# Side-chain swaps in a nanobody against adenylate kinase

The target was adenylate kinase from Clostridiaceae.

Target sequence: MDKAFKVYIIGSVASGKTTLAKKISESSGIPYYELDNVIWKKHEDGDIKRTAEERDEIFNNIVNKDSWIIEDVCRSCFKDGLKKADLIIVLDIPAFYRKKNILLRWIKQNLGLEKSDYKPTIKMLRLMYKWCNEYDDKKDQFMKKIDPYMDKVKIMKTYPKYDII

Starting nanobody, numbered sequentially like the target: EVQLVESGGGLVQPGGSLTLSCAASGFTISEFHMAWYRQAPGKKRELVAYIRIDDTTHYMKSVKGRFTISRDNAKNSVYLQMNSLRAEDTAVYYCAAFDYDGELEYWGQGTLVTVSS

Structure prediction before any mutation:
Amino acid sequence: MDKAFKVYIIGSVASGKTTLAKKISESSGIPYYELDNVIWKKHEDGDIKRTAEERDEIFNNIVNKDSWIIEDVCRSCFKDGLKKADLIIVLDIPAFYRKKNILLRWIKQNLGLEKSDYKPTIKMLRLMYKWCNEYDDKKDQFMKKIDPYMDKVKIMKTYPKYDII
Amino acid sequence: EVQLVESGGGLVQPGGSLTLSCAASGFTISEFHMAWYRQAPGKKRELVAYIRIDDTTHYMKSVKGRFTISRDNAKNSVYLQMNSLRAEDTAVYYCAAFDYDGELEYWGQGTLVTVSS
């Protein structure tokens, strides 16, 4: 893309939103940002919660640029990204496939084949399924936030293909 | 009604110890990140100790080895054991809770800790 372009990708845990963000970034040269890293400060001693002031400053610095790709679970604090985006992509992957991906990643993390943000305990697996369900329960609510911008929304119901790129 | 209520603050001599408690109501702490912050006069509020949903912990450098954060899910309470206290630890200490994605954010009223001779 030679033009300034702003993309907001929305999806649950295990929806493939980070993979899609990376793919668009590679093809366009536009930098991507996982907004979870704006919520949580990466630190050698573990991730810690940013203050709302810090979070909002970092977020505003990103979305005030001419081009960006952001991905999130559609948190309320990042609502201004919906207004500023040129394209909003909603990854509406069926829950069965998202939960399958949660389990596969949990297994890989327990085998040492993949790093994890949380200790991959059985409690954490159960919580990730609960969060997946809560995202689906809140879907009507976050779709109302998106309603004013439906002219720039694209809904995807299948995982992006990963193996070519 | 969501509440976080801190207790255990007070006056203590340098080198002394205190245990801060934070009793939570209206939500289940086992599903939240729990933290202790502090604010000294004229300074910004700063993170002291953090216990994540998976029970991993993080401490600011100046308190590491001296302070221990813990939680008791049965009592729905979080604790900060403060040992080897220094004058620089004097502050109002706040309990905080954050859900997994950081959208829910709860704060207590604070408890004063004064470290003075």
């Amino acid at each position: 893309m030679d033009k300034a372009f702003k993309v907001y990708i929305i999806g649950s845990v295990a929806s493939g939103k980070t993979t899609l963000a990376k793919k668009i970034s590679e093809s366009s040269g536009i930098p991507y940002y996982e907004l979870d890293n704006v919520i949580w400060k990466k630190h050698e001693d573990g991730d810690i919660k940013r203050t709302a002031e810090e979070r909002d400053e970092i977020f505003n610095n990103i979305v005030n640029k001419d081009s960006w790709i952001i991905e999130d679970v559609c948190r309320s604090c990042f609502k201004d990204g919906l207004k500023k985006a040129d394209l909003i992509i909603v990854l509406d992957i069926p829950a069965f496939y998202r939960k399958k991906n949660i389990l596969l990643r949990w297994i890989k993390q327990n085998l040492g084949l993949e790093k994890s943000d949380y200790k991959p305990t059985i409690k954490m697996l159960r919580l990730m399924y609960k969060w997946c369900n809560e995202y689906d329960d809140k879907k009507d609510q976050f779709m109302k936030k998106i309603d004013p911008y439906m002219d720039k929304v694209k809904i995807m119901k299948t995982y992006p293909k990963y193996d070519i790129i | 009604e969501v509440q976080l209520v801190e207790s255990g603050g007070g006056l203590v001599q340098p080198g002394g110890s205190l245990t801060l408690s934070c009793a939570a109501s209206g939500f289940t702490i086992s599903e939240f990140h729990m933290a202790w912050y502090r604010q000294a006069p004229g300074k910004k509020r700063e993170l002291v100790a953090y216990i994540r949903i998976d029970d991993t912990t993080h401490y600011m450098k100046s308190v590491k080895g001296r302070f221990t954060i813990s939680r008791d899910n049965a009592k729905n309470s979080v604790y900060l054991q403060m040992n080897s206290l220094r004058a620089e630890d004097t502050a109002v200490y706040y309990c905080a809770a954050f859900d997994y994605d950081g959208e829910l954010e709860y704060w207590g009223q604070g408890t004063l800790v004064t470290v003075s001779s």

Every structure and outcome here was predicted by computer rather than measured.

1. The predicted bottom line on Tyr100Phe was little change in binding. In the binder's CDR3 loop, Tyr100 had rested against target Trp131. Phenylalanine kept that contact and added target Tyr118, while binder Asp101 gained a salt bridge to target Arg75. The hydroxyl seemed dispensable, but the starting design remained the parent, the best design so far.

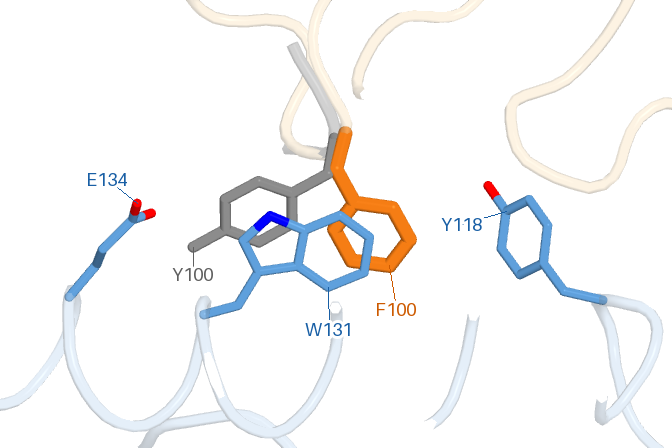
Tyr100Phe beside target Tyr118, Trp131 and Glu134, with the old side chain gray, the new one orange and target residues blue. Only one of the repeated predictions is pictured each time, with dashes for its possible hydrogen bonds; the text goes by what most predictions agree on, which may be fewer bonds.

2. Carrying His58Phe, the binder was predicted to bind like the parent. This CDR2 position stayed against target His43 but exchanged Asp45 for Ile48, a natural partner for a nonpolar ring. The trade seemed even and was not kept.

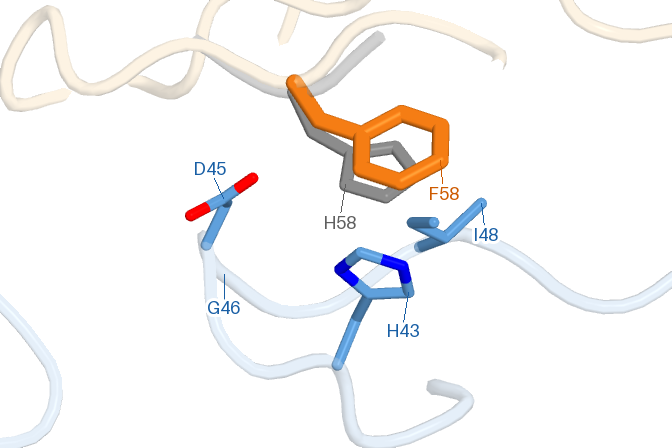
His58Phe near target His43, Asp45 and Ile48.

3. What Phe98Glu did to predicted binding was reduce it. The CDR3 ring had lain against target Trp40 and Lys49. Glutamate made only a salt bridge to Lys49, and binder Glu105 lost its own bridge to that lysine. Among other rearrangements, the candidate apparently gave up aromatic packing merely to replace one charge pair with another.

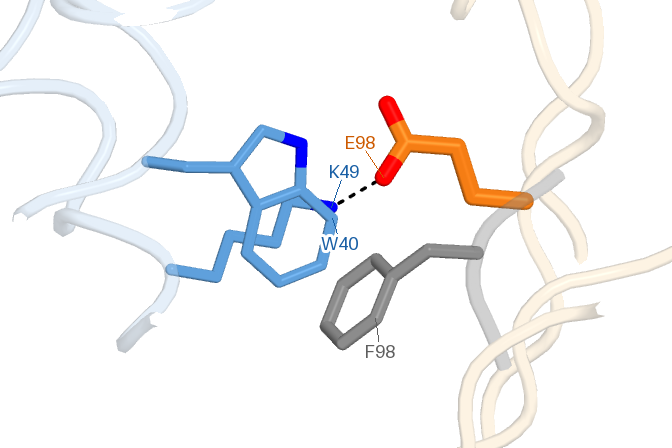
Phe98Glu beside target Trp40 and Lys49.

4. Introducing Asp54Tyr and Gly102Asp lowered predicted binding sharply. In CDR2, Asp54 had nestled against target Tyr118, Lys119 and Met124, hydrogen bonding to the Lys119 backbone. In CDR3, Gly102 had only grazed target Ile39, Trp40 and Lys49. Either larger residue might have caused crowding, but the candidate could not be placed reliably on the target, so no new contacts could explain the loss.

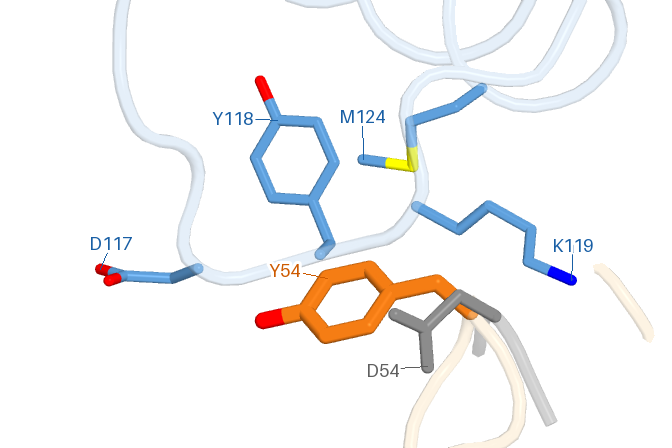
Asp54Tyr with target Tyr118, Lys119 and Met124.

5. In the model, Glu31Asn with Arg52Ala appeared to leave the binder far worse at binding. Glu31 in CDR1 had touched target Leu127 and formed a salt bridge with Lys130, whereas neutral asparagine hardly reached either. In CDR2, alanine lost Arg52's packing on target Tyr118 and its hydrogen bond to the Asp117 backbone. Binder Ser30 and Ile53 lost contacts too, suggesting that both loops had loosened.

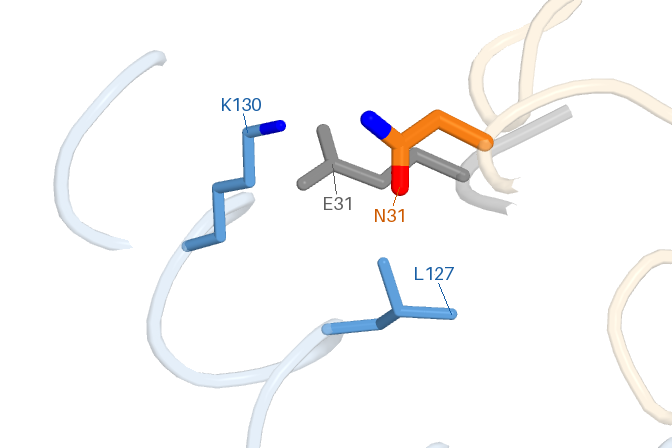
Glu31Asn near target Leu127 and Lys130.

6. Against this target, Phe98Tyr had essentially no predicted effect and was not adopted. Tyrosine lay against target Trp40 and Lys49 just as phenylalanine had. Alongside the glutamate result, this suggested that the ring mattered and an added hydroxyl was tolerated.

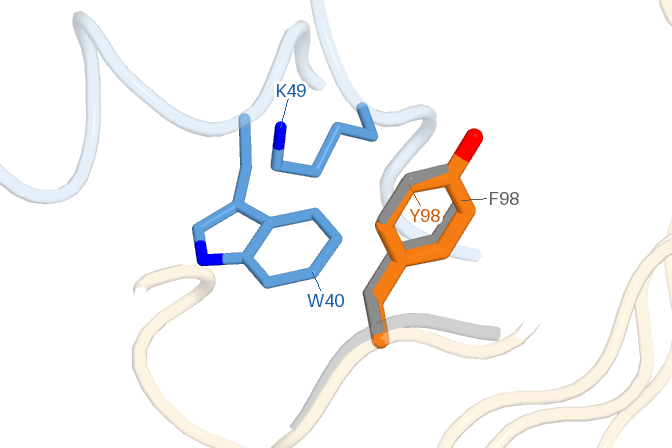
Phe98Tyr beside target Trp40 and Lys49.

7. For Tyr50Arg, the computed verdict was roughly unchanged binding. The CDR2 tyrosine had leaned on target Ile48, while arginine hydrogen bonded to the backbone of target Asp47. A polar contact apparently compensated for a nonpolar one, and the parent stood.

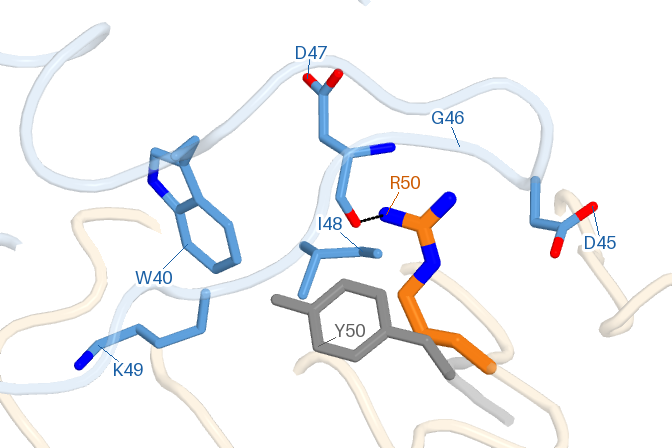
Tyr50Arg near target Asp47, Ile48 and Lys49.

8. With Arg52Asn and Thr56Tyr, the binder was expected to bind about as well as the parent. Asn52 had no stable partner, and CDR2 position 56 went from resting on target Lys119 to brushing Asp45. The binder shifted, losing its Ser30 and Glu31 contacts but gaining others with target Lys49 and Thr51. This repositioning may have offset the losses, and neither swap was kept.

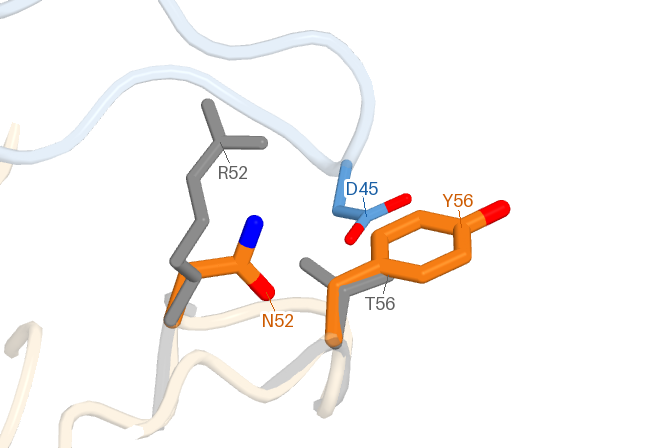
Arg52Asn and Thr56Tyr with target Asp45, the old binder overlaid on the new pose.

9. What Arg52Ala and Tyr100Phe did together was weaken predicted binding. Phe100 still met target Trp131, but Ala52 reached neither target Asp117 nor Tyr118. Because Tyr100Phe alone had been neutral, removing the long arginine side chain was the likelier cause.

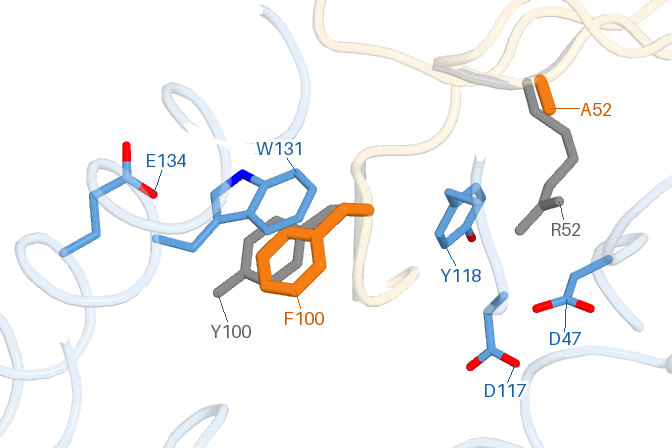
Tyr100Phe and Arg52Ala with target Asp117, Tyr118 and Trp131.

10. Introducing Asp54Glu lowered modelled binding. Glutamate kept the charge and still touched target Tyr118 and Met124, but lost both the packing and the backbone hydrogen bond at Lys119. Although hydrogen bonds formed elsewhere, those from binder Ser30 to target Lys123 and binder His33 to target Tyr118 disappeared. One extra methylene seemed enough to disturb the fit.

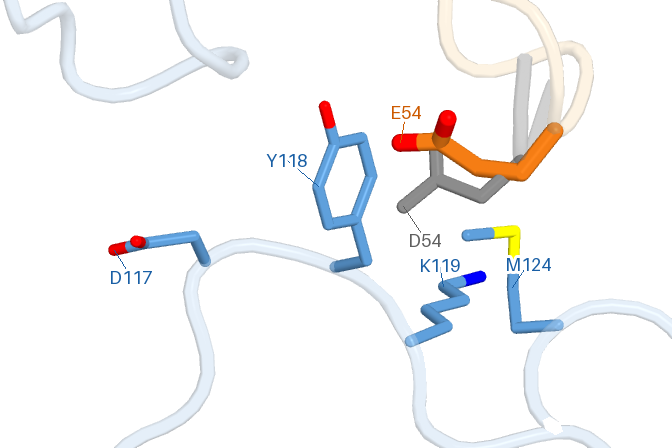
Asp54Glu with target Tyr118, Lys119 and Met124.

11. In the model, Thr56Gly with Tyr100His appeared to make the binder better at binding, and this candidate became the parent. Glycine gave up the contact with target Lys119, histidine kept a ring against target Trp131, and binder Asp101 gained a salt bridge to target Arg75. That bridge had also appeared with Tyr100Phe, without benefit, so the contacts did not clearly explain the gain. Neither swap could be credited alone.

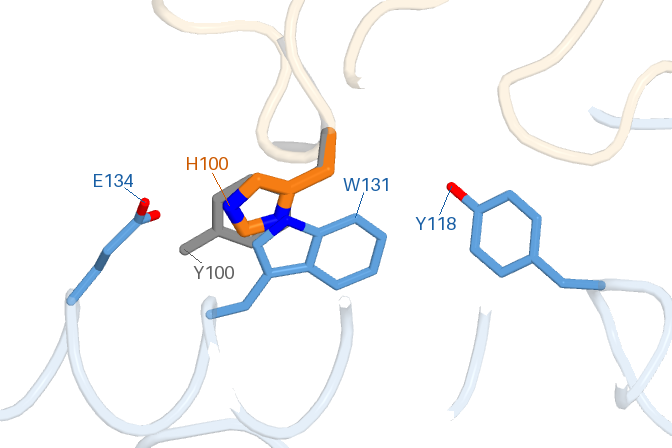
Tyr100His beside target Tyr118, Trp131 and Glu134.

12. The bottom line on Ser30Arg with Asp54Arg was poorer predicted binding. In CDR1, Arg30 lost the hydrogen bond that serine's backbone had made to target Lys123. Arg54 left aspartate's partners and only skimmed target Leu127, while binder His33 came away from target Tyr118. Long, positive side chains may have been ill suited to a surface bearing Lys119 and Lys123.

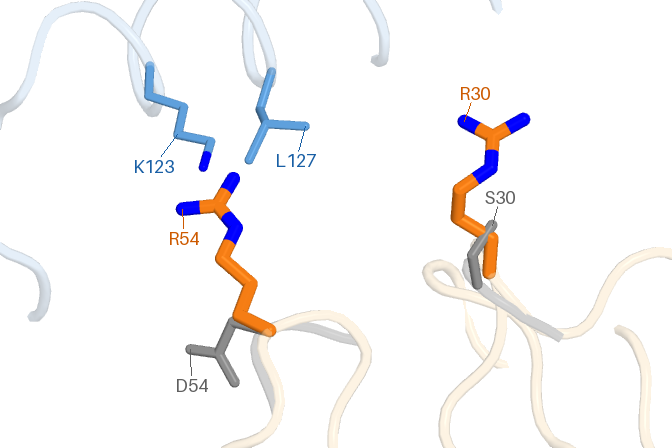
Asp54Arg and Ser30Arg with target Lys123 and Leu127, the old binder overlaid on the new pose.

13. Carrying His58Tyr and His100Tyr, the binder was predicted to bind less well than the parent. Tyr58 retained target His43, Asp45 and Ile48, and Tyr100 retained target Trp131, but binder Asp101 lost its salt bridge to target Arg75. Reverting position 100 may have undone part of the earlier gain, though an effect of Tyr58 could not be excluded.

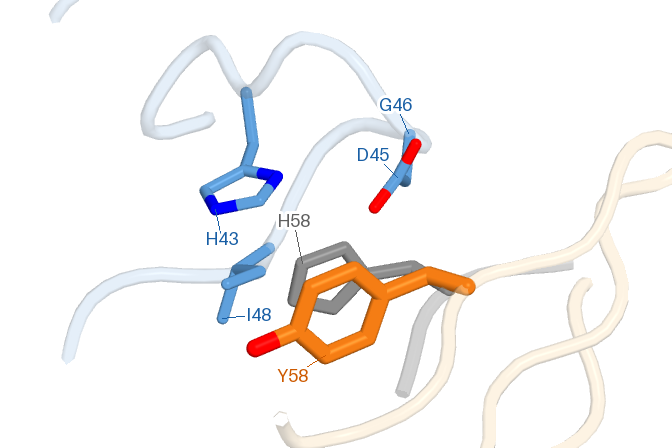
His58Tyr near target His43, Asp45 and Ile48.

14. Against this target, Phe32Tyr with Asp101Leu was computed to be favorable, and both passed into the new parent. CDR1 position 32 had no lasting target contact before or after. Leu101 gave up the salt bridge to target Arg75, kept its backbone hydrogen bond to that residue, and settled against both Val73 and Arg75. Nonpolar packing plausibly suited this patch better than a charge pair, although Tyr32 might have helped indirectly.

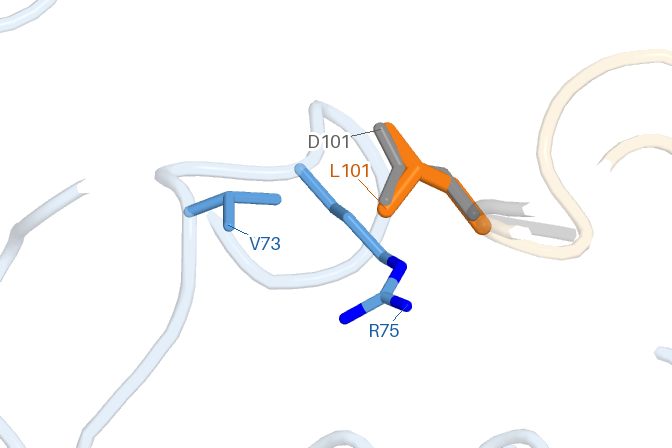
Asp101Leu beside target Val73 and Arg75.

15. What Glu31Asp and Leu101Pro did to expected binding was reduce it greatly. Asp31 still touched target Leu127 and paired with Lys130, but no longer packed against that lysine. Pro101 kept the backbone hydrogen bond to target Arg75 while losing leucine's packing on Val73 and Arg75. Binder His100 also exchanged a hydrogen bond to target Trp131 for a backbone one to Trp40. Proline's rigid ring may have reshaped CDR3, though the shorter acid could have contributed.

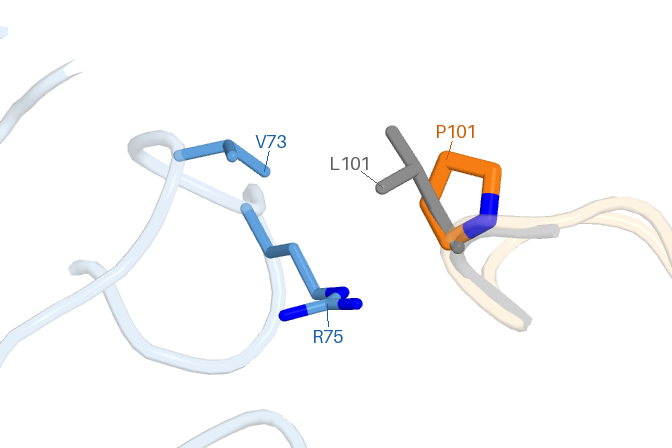
Leu101Pro beside target Val73 and Arg75.

16. Introducing Arg52Tyr raised predicted binding, making this candidate the parent. Where arginine had engaged target Asp117 and Tyr118, tyrosine lay against target Gly46 and Asp47 and hydrogen bonded to the Asp47 backbone. Binder Tyr50 added a hydrogen bond to the backbone of target Lys49. Glycine leaves a loop's main chain accessible, which probably suited a flat ring tipped with a hydroxyl.

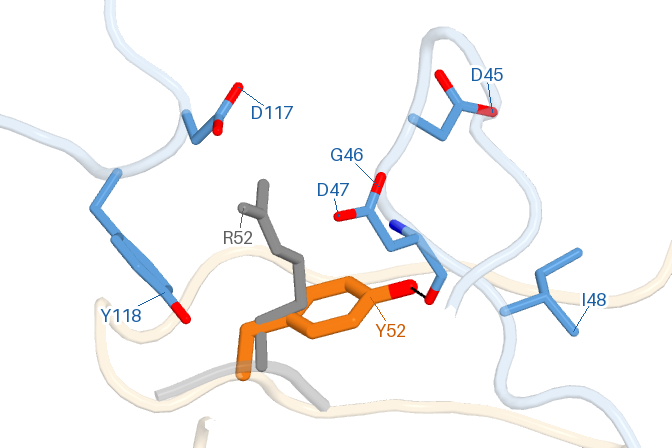
Arg52Tyr with target Gly46, Asp47, Asp117 and Tyr118.

17. In the model, Ser30Tyr appeared to leave binding no better or worse, and it was not kept. The hydrogen bond to target Lys123 survived, as it came from the binder's backbone, and the ring added packing on that lysine. Binder Glu31 gained packing on target Lys130 but also sat near the like-charged Glu134, which may have cancelled any benefit.

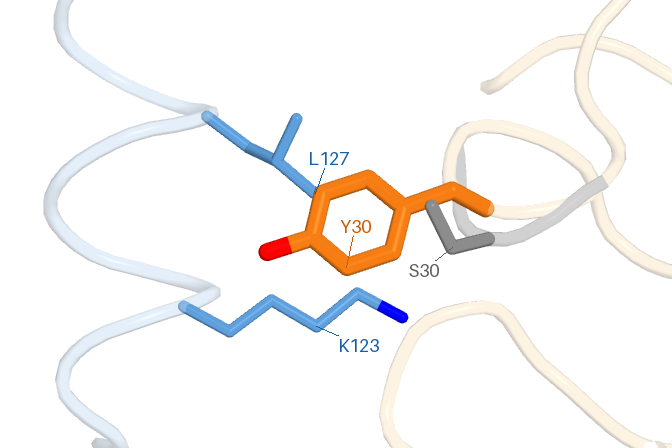
Ser30Tyr near target Lys123 and Leu127.

The best design was candidate 16, carrying Phe32Tyr, Arg52Tyr, Thr56Gly, Tyr100His and Asp101Leu. Its interface was modelled with confidence, and it was predicted to bind far better than the starting nanobody.

Final sequence: EVQLVESGGGLVQPGGSLTLSCAASGFTISEYHMAWYRQAPGKKRELVAYIYIDDGTHYMKSVKGRFTISRDNAKNSVYLQMNSLRAEDTAVYYCAAFDHLGELEYWGQGTLVTVSS

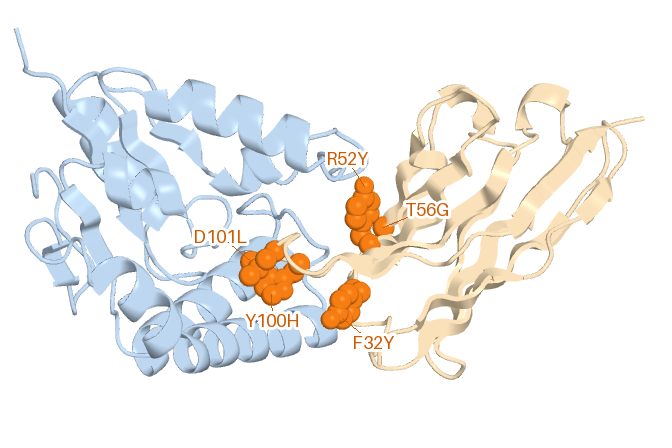
The whole final complex, with the target pale blue, the binder pale orange and side chains that differ from the start as orange spheres.

Along the target loop from Trp40 to Lys49, the predictions favored aromatic binder residues: tyrosine at 52, phenylalanine or tyrosine at 98, and histidine or phenylalanine at 58. Around target Tyr118 and Lys119, they favored a short aspartate at binder position 54, with His33 and Ile53 making further contacts nearby. Binder Glu31 supplied an acid for target Lys130. In CDR3, the preferred arrangement was a ring at 100 against target Trp131 and leucine at 101 against target Val73 and Arg75, although His100 and Leu101 each arrived with a companion swap.

The predictions argued against lengthening binder Asp54 or replacing the ring at 98 with an acid. On the less direct evidence of paired swaps, they also disfavored alanine at 52, shorter side chains at 31 and proline at 101.